Student: The target is a type II toxin-antitoxin system RelE/ParE family toxin from Rhodospirillales: MAAVVIRPRAESDLRSIWRFIAADNPVAATAVYQTLRRRIDSLGDIPRLGPRRDDVKPGYRCLVEGAYLILYRLAPDGEGPVEVVEIVRVIDGRRHLSRLV

The starting antibody Fv, numbered sequentially along VH and along VL, is: VH: QVQLVQSGAEVKKPGSSVKVSCKASGGTFGDDNVGWVRQAPGQGLEWVGSVNPLFLTTNYARKFQGRVTITADKSSNIAYMELTSLRFEDTAVYYCARTLYHESSDFFSDGQYYMDVWGQGTTVTVSS VL: QSALTQPPSASGSPGQSVTISCTGTYNDPGYGNYFSWYQQHAGKVPKLMIFENSKRHSGVPDRFSGSKSGNTASLTVSGLQAEDEADYYCSSNLSVYEPGVFGGGTKLTVL

Co-folded model of the target and the binder:
């Protein structure tokens, strides 16, 4: 089972998502946060669940959860056992993906 | 202006535990991280860990993993650091600090945590 | 042992400039991009001076400046004054495991 580590920037992304929703609905904001956390945590069991997105940035993988994209990478990134899943960003998939491409 | 006020000095025996509090006054923690840094006598600064008071998520330096627990109570604006199985080398001043994140303009690069407001420090002495 | 290496001491006379270096070891371009600097007078709490390599925190005199080249950050104190005598610590995010690492510190003496 790989260790899941959330980068400071991805932690900030999660905080911003929560704040945006919570302005109108704190219960919904918490539910979205918890769903994203569960999805992120599941990568410890299945690190390669998200397909590779080397077109976005070499070595990155992307996992969809609702309207959000979880960008992450693996260490080591080979075919062997994964020790670490590093969560790099959590973004709105519709807007941010078009800007990256 | 927010200020961080810590609990008073502690004298502890080896093998015991200590819990230091850090209260925000003149404001709240909001959703900024609360970090903990210690300084042994005559030594440098050493990062211990942090907590986000909104999500209660934690991050601990590997050296302290398994011995430290950092918590927060958002309703009271108090963060806590508990260190167990105390040793003589745990004798230090323990600081809490408001930890801010400044994001990089580069989409894929991490930004930087920095500590802008510091508590007065809590001296923990471990002696028999 | 810190992954950030600073000289243990530095010195200068009033009016001179002193530069304190901070060198990190890292292989991942997502880390080690940003350094901060803290000042600590004897018996006092640390004070943030510089963040994001070169940005001065509010209230920090402009004679304090920071820069970065490769994996080495530098703090320069120009127009050295007696009150600048203190310990100085750099800090950076060097790995996924430790988002906040402090250097060993530099004692700056004003002669």
């Amino acid at each position: 089972m790989a260790a899941v580590v959330i980068r400071p920037r991805a932690e900030s992304d999660l905080r911003s998502i929560w704040r945006f929703i919570a302005a109108d609905n704190p219960v919904a904001a918490t539910a979205v946060y918890q769903t994203l956390r569960r999805r992120i945590d599941s990568l410890g069991d299945i690190p390669r669940l998200g397909p590779r997105r080397d077109d976005v940035k070499p070595g990155y993988r992307c996992l969809v959860e609702g309207a959000y994209l979880i960008l992450y990478r693996l260490a080591p990134d080979g075919e062997g056992p994964v020790e670490v899943v590093e969560i790099v960003r959590v973004i709105d998939g519709r807007r941010h993906l078009s800007r990256l491409v | 202006q927010v200020q961080l006020v810590q609990s008073g000095a502690e004298v502890k025996k080896p093998g015991s535990s200590v819990k230091v509090s850090c209260k925000a006054s003149g404001g709240t923690f909001g959703d900024d991280n609360v970090g903990w840094v210690r300084q042994a006598p005559g030594q440098g600064l050493e990062w211990v860990g942090s907590v986000n008071p909104l999500f209660l998520t934690t991050n601990y330096a590997r050296k302290f993993q398994g011995r430290v627990t950092i918590t927060a109570d958002k309703s009271s604006n108090i963060a806590y650091m508990e260190l167990t199985s105390l040793r003589f080398e745990d004798t230090a001043v323990y600081y809490c600090a408001r930890t801010l994140y400044h994001e990089s303009s580069d989409f894929f690069s991490d930004g930087q945590y920095y500590m802008d407001v510091w508590g007065q420090g809590t001296t923990v002495t471990v002696s028999s | 042992q810190s992954a950030l290496t600073q000289p243990p001491s530095a010195s200068g006379s009033p009016g001179q400039s002193v530069t304190i270096s901070c060198t990190g070891t890292y292989n991942d371009p997502g880390y080690g991009n940003y350094f901060s600097w803290y000042q600590q007078h004897a018996g006092k709490v640390p004070k943030l001076m510089i963040f994001e390599n070169s940005k001065r925190h509010s209230g920090v005199p402009d004679r304090f400046s920071g820069s970065k080249s490769g994996n080495t950050a530098s703090l320069t104190v120009s127009g050295l004054q007696a009150e600048d005598e203190a310990d100085y610590y750099c800090s950076s995010n060097l790995s996924v495991y430790e988002p906040g690492v402090f250097g060993g510190g530099t004692k700056l003496t004003v002669l």

All structures and binding effects here are computed, not measured.

Step one is VH F108W+S109G. VH Phe108 rests against target Val56, Lys57, Tyr60 and Leu71, and VH Ser109's backbone hydrogen-bonds to target Arg9. Is this a predicted downgrade?

Tutor: No, an upgrade, and it becomes the reference. Both positions keep their contacts, and VH Trp108 also reaches target Leu100. The larger ring may fill this mostly hydrophobic patch better, though glycine could contribute.

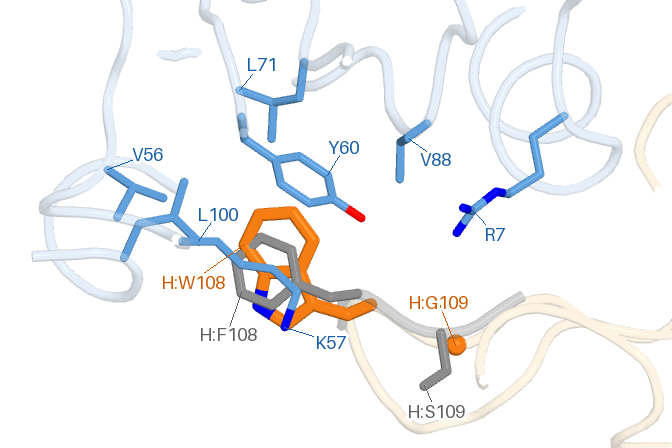
VH F108W+S109G near target Val56, Tyr60, Leu71 and Leu100, with old side chains gray, new ones orange and target residues blue. Throughout, dashed lines are the polar contacts of just the one model drawn; the text goes by what most predictions agree on, which may be fewer bonds.

Student: Next is VH N52W with VL P29D. VH Asn52 grazes target Arg15, and VL Pro29 has no lasting contact. Would predicted binding be worse or better?

Tutor: Better, so both carry forward. VH Trp52 lies against target Arg15 and Tyr33, while VL Asp29 forms a salt bridge with target Lys57. Either could explain the gain.

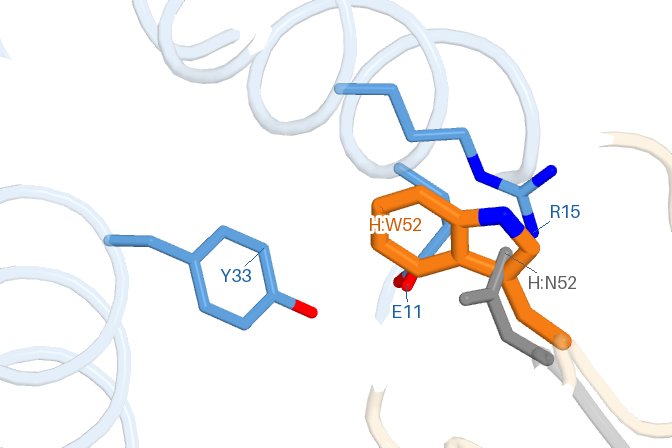
VH N52W beside target Glu11, Arg15 and Tyr33.

Student: In CDR-H3, VH Tyr101 covers target Pro8, Arg9 and Ser12, and VH Gly109's backbone bonds to Arg9. Does VH Y101R+G109P improve, impair or maintain predicted binding?

Tutor: It likely impairs it greatly. VH Arg101 keeps only Pro8 and sits near the similarly charged target Arg15. VH Pro109 moves its backbone bond to target Arg7. Repulsion and a stiffened loop are plausible causes.

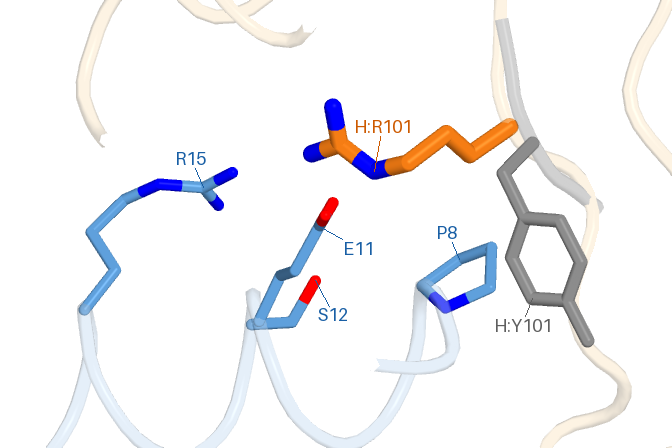
VH Y101R near target Pro8, Ser12 and Arg15, with the old binder overlaid on the new pose.

Student: VH Trp108 occupies the target's Val56 and Leu71 patch, and VL Val96 touches target Val5 and Glu86. Might VH W108Q with VL V96W bind more poorly?

Tutor: Yes, poorer binding is expected. VH Gln108 leaves the patch for the backbone of target Arg99, Leu100 and Val101, and VL Trp96 meets target Val5 and Val84. Polar bonds may be a poor substitute for a buried ring.

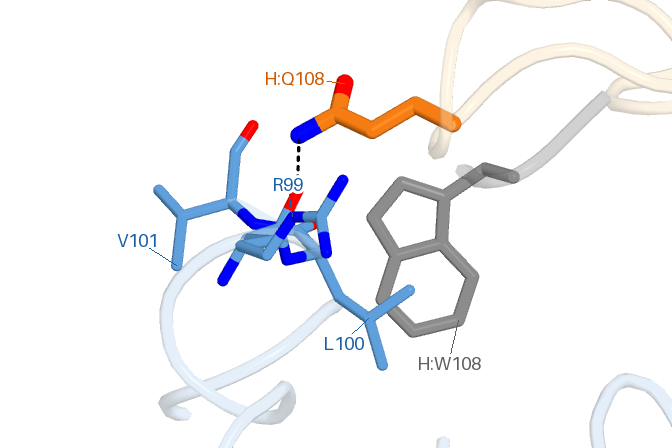
VH W108Q near target Arg99, Leu100 and Val101, with the old binder overlaid on the new pose.

Student: VH Ser104's backbone bonds to target Arg9, and VL Asp29 pairs with target Lys57. Is VH S104I with VL D29S a predicted improvement?

Tutor: No, it's a setback. VH Ile104 keeps the backbone bond, and VL Ser29 bonds to target Arg7 and Arg73 instead. VH Tyr101 and Glu103 loosen their hold on Arg9, so CDR-H3 may be disturbed.

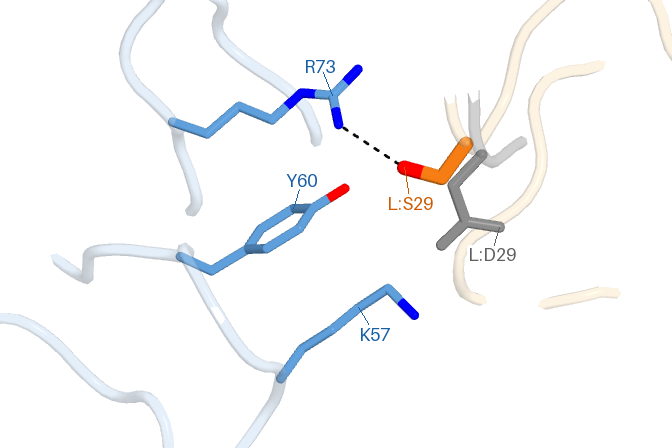
VL D29S near target Lys57, Tyr60 and Arg73.

Student: VH Y101F with VL D29V changes that Lys57 partner and the tyrosine, which also bonds to target Arg9's backbone. True or false: predicted binding equals the reference's?

Tutor: True, about equal. VH Phe101 still covers target Pro8, Arg9 and Ser12, while VL Val29 has no stable contact. Both hydroxyl and salt bridge appear dispensable.

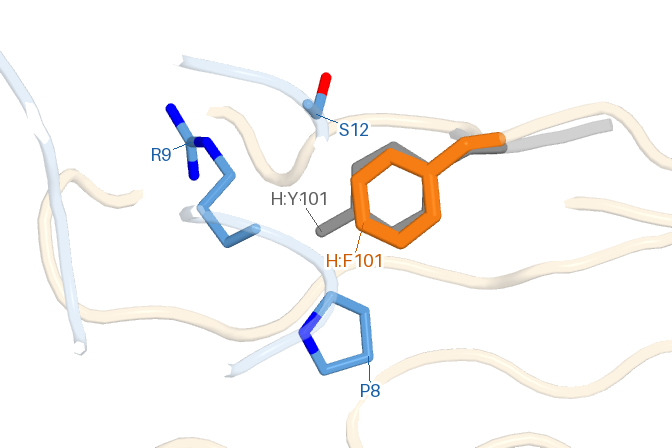
VH Y101F against target Pro8, Arg9 and Ser12.

Student: VH Phe55 touches target Trp18, Thr30 and Tyr33; VH Phe107 touches target Leu71, Arg89, Ile91 and Leu100. Is VH F55Y+F107P a predicted downgrade?

Tutor: Yes, a large one. VH Tyr55 retains Trp18 and Tyr33, but VH Pro107 keeps only Leu100 and a backbone bond to Arg89. Lost hydrophobic packing is the likelier cause.

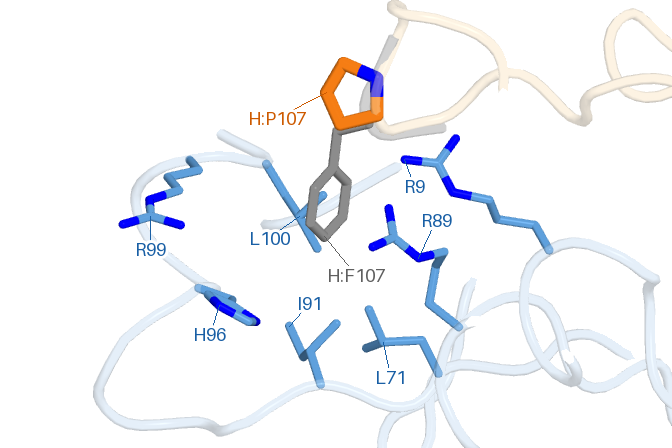
VH F107P near target Leu71, Arg89, Ile91 and Leu100.

Student: VH E103W+D106W+F107W replaces that same phenylalanine and two acids contacting target Arg9. Would the prediction be worse or better?

Tutor: Far worse. The Arg9 contacts persist, but VH Trp107 reaches target Val56, while VH Trp108 loses Val56 and Leu71. The rings may compete for space, and removing acids beside arginine may also hurt.

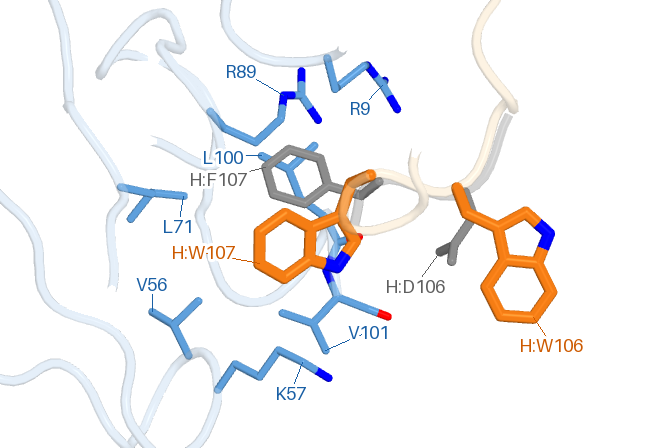
VH F107W+D106W near target Arg9, Val56, Leu71 and Arg89.

Student: VH Asp110 lies against target Arg7 and Pro8 and bonds to Arg9's backbone; VL Asp28 pairs with target Arg73. What is your estimate for VH D110N with VL D28S?

Tutor: It likely maintains binding. VH Asn110 makes the same contacts, suggesting that charge is unnecessary there. VL Ser28 only brushes Arg73, but relief from repulsion with target Glu86 may compensate.

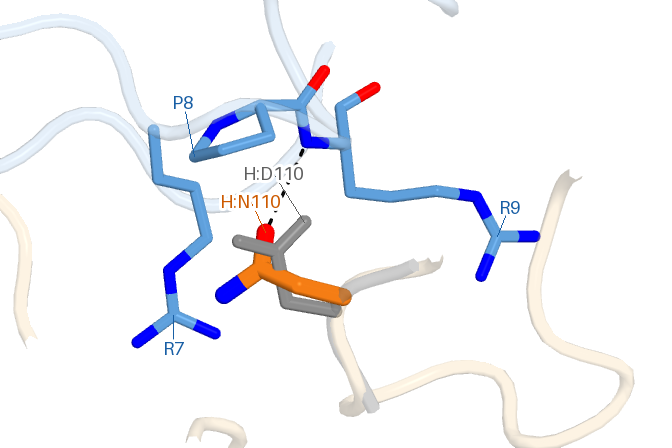
VH D110N beside target Arg7, Pro8 and Arg9.

Student: VH Trp52 touches target Arg15 and Tyr33, while VH Tyr101 and Ser104 both engage target Arg9. Might VH W52E+Y101Q+S104D bind more poorly?

Tutor: Yes, weaker binding is predicted. VH Glu52 touches target Glu11 instead, VH Gln101 keeps only target Pro8, and VH Asp104 retains the backbone bond. Losing the ring at VH 101 may matter again.

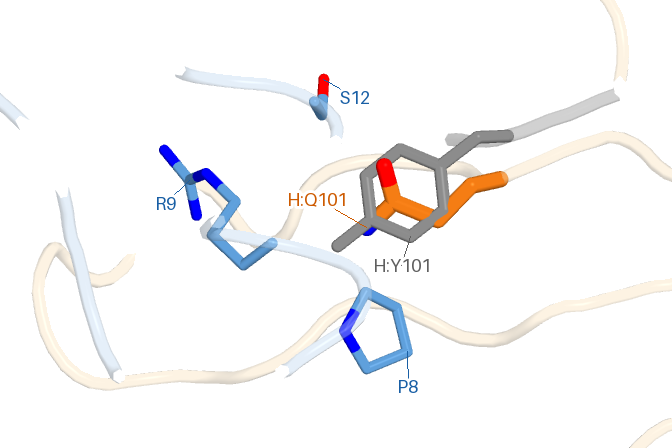
VH Y101Q near target Pro8, Arg9 and Ser12.

Student: VH Asp31 and VL Asp29 form salt bridges with target Arg19 and Lys57, respectively. Is VH D31Y with VL D29G a predicted improvement?

Tutor: No, it's on par. VH Tyr31 leans on target Trp18, and the new residues make backbone bonds to target Arg19 and Arg7, perhaps offsetting the lost bridges.

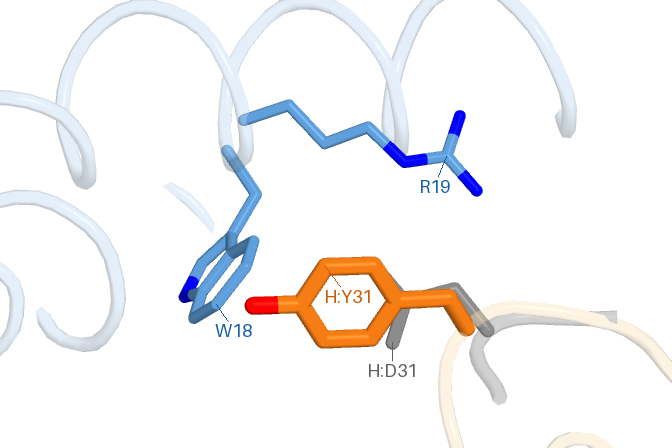
VH D31Y beside target Trp18 and Arg19.

Student: Take VH S104F with VL D28Y+Y31E. VH Ser104 bonds to target Arg9, VL Asp28 pairs with target Arg73, and VL Tyr31 bonds to target Arg7 and Glu86. True or false: predicted binding is unchanged?

Tutor: False; it is worse. VH Phe104 keeps its backbone bond and VL Tyr28 meets Arg7, but VL Glu31 loses contact. An acid near Glu86 may be a poor replacement for a ring against Arg7.

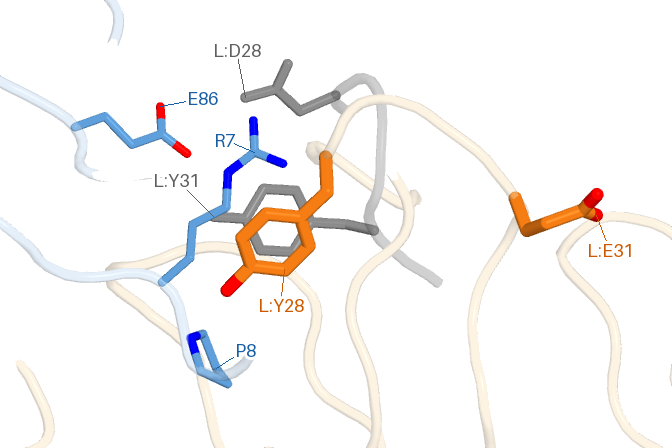
VL D28Y+Y31E near target Arg7, Pro8 and Glu86, with the old binder overlaid on the new pose.

Student: VH Y101H+S104A+F107Y changes two residues engaging target Arg9 and the ring against target Leu71 and Ile91. Is it a predicted downgrade?

Tutor: Yes. VH Ala104 keeps its bond, but VH His101 loses Arg9, and VH Tyr107 loses Leu71 and Ile91. More polar rings may suit these sites less well.

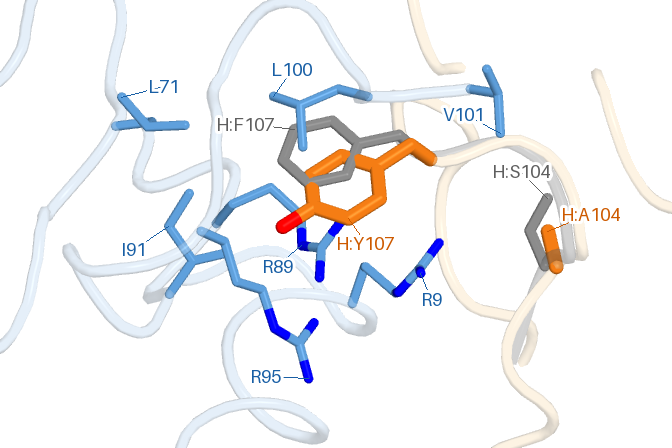
VH F107Y+S104A near target Arg9, Leu71, Arg89 and Ile91.

Student: VH Asn33 bonds to target Arg15, VH Leu54 touches target Trp18, and VL Asp28 pairs with target Arg73. Would VH N33E+L54I with VL D28Y be predicted worse or better?

Tutor: Neither. VH Glu33 gains a salt bridge to Arg15, VH Ile54 keeps Trp18, and VL Tyr28 loses contact. The gains and losses may cancel.

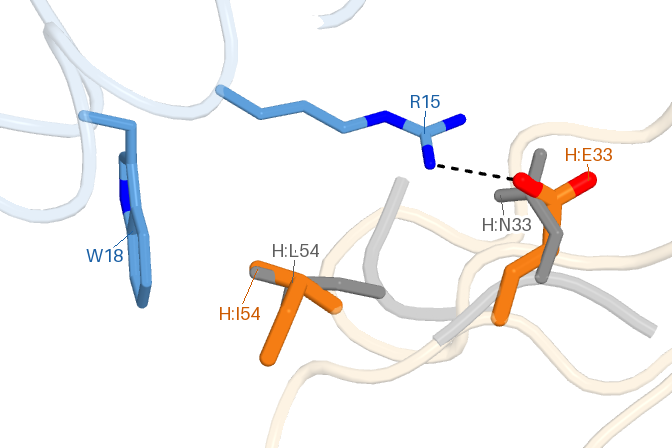
VH N33E+L54I beside target Arg15 and Trp18.

Student: VH Trp52 lies against target Arg15 and Tyr33, VH Tyr101 covers target Pro8, Arg9 and Ser12, and VL Tyr31 bonds to target Arg7 and Glu86. Does VH W52N+Y101F with VL Y31F improve, impair or maintain predicted binding?

Tutor: It likely improves it, and becomes the reference. VH Phe101 keeps its packing, and VL Phe31 rests on Arg7 and Pro8. VH Asn52 hardly reaches Arg15, but VH Phe55 now covers it. Nonpolar rings may suit the surface around Pro8, though no mutation is isolated.

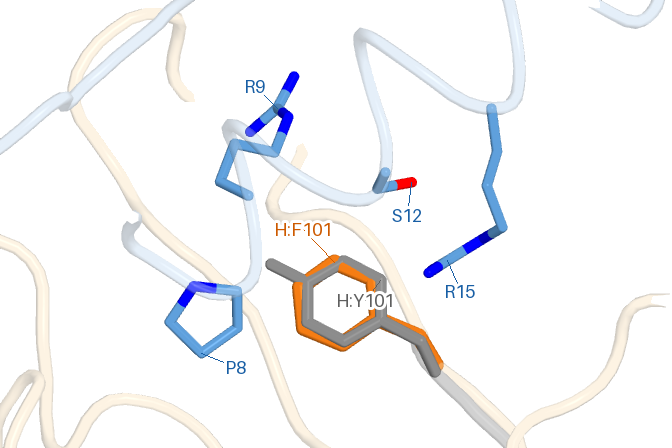
VH Y101F near target Pro8, Arg9, Ser12 and Arg15.

Student: Which design is best overall?

Tutor: That one, predicted to bind far better than the start. It carries VH Y101F+F108W+S109G and VL P29D+Y31F: VH: QVQLVQSGAEVKKPGSSVKVSCKASGGTFGDDNVGWVRQAPGQGLEWVGSVNPLFLTTNYARKFQGRVTITADKSSNIAYMELTSLRFEDTAVYYCARTLFHESSDFWGDGQYYMDVWGQGTTVTVSS VL: QSALTQPPSASGSPGQSVTISCTGTYNDDGFGNYFSWYQQHAGKVPKLMIFENSKRHSGVPDRFSGSKSGNTASLTVSGLQAEDEADYYCSSNLSVYEPGVFGGGTKLTVL

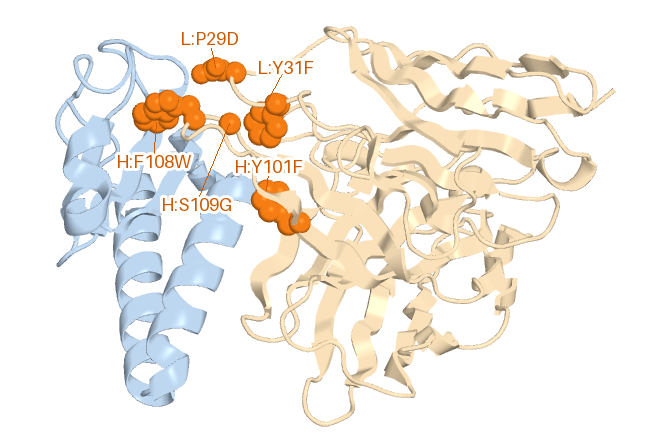
The final complex, with the target pale blue, the binder pale orange and side chains that differ from the start as orange spheres.

Student: What does this target want from a binder?

Tutor: The predictions favor an aromatic CDR-H3: VH Phe107 against target Leu71 and Ile91, VH Trp108 against target Val56 and Tyr60, and VH Phe101 over target Pro8, Arg9 and Ser12. The backbones of VH Ser104, Asp106 and Gly109 hold Arg9. Alongside, VL Phe31 covers target Arg7, and VH Leu54 and Phe55 cover target Trp18. The salt bridges from VH Asp31, VL Asp28 and VL Asp29 appear replaceable.

Although these mutations always came in combinations, the predictions favor avoiding arginine, glutamine or histidine at VH 101, replacements for VH Ser104 or Phe107, glutamine at VH 108, proline at VH 109 and an acid at VL 31.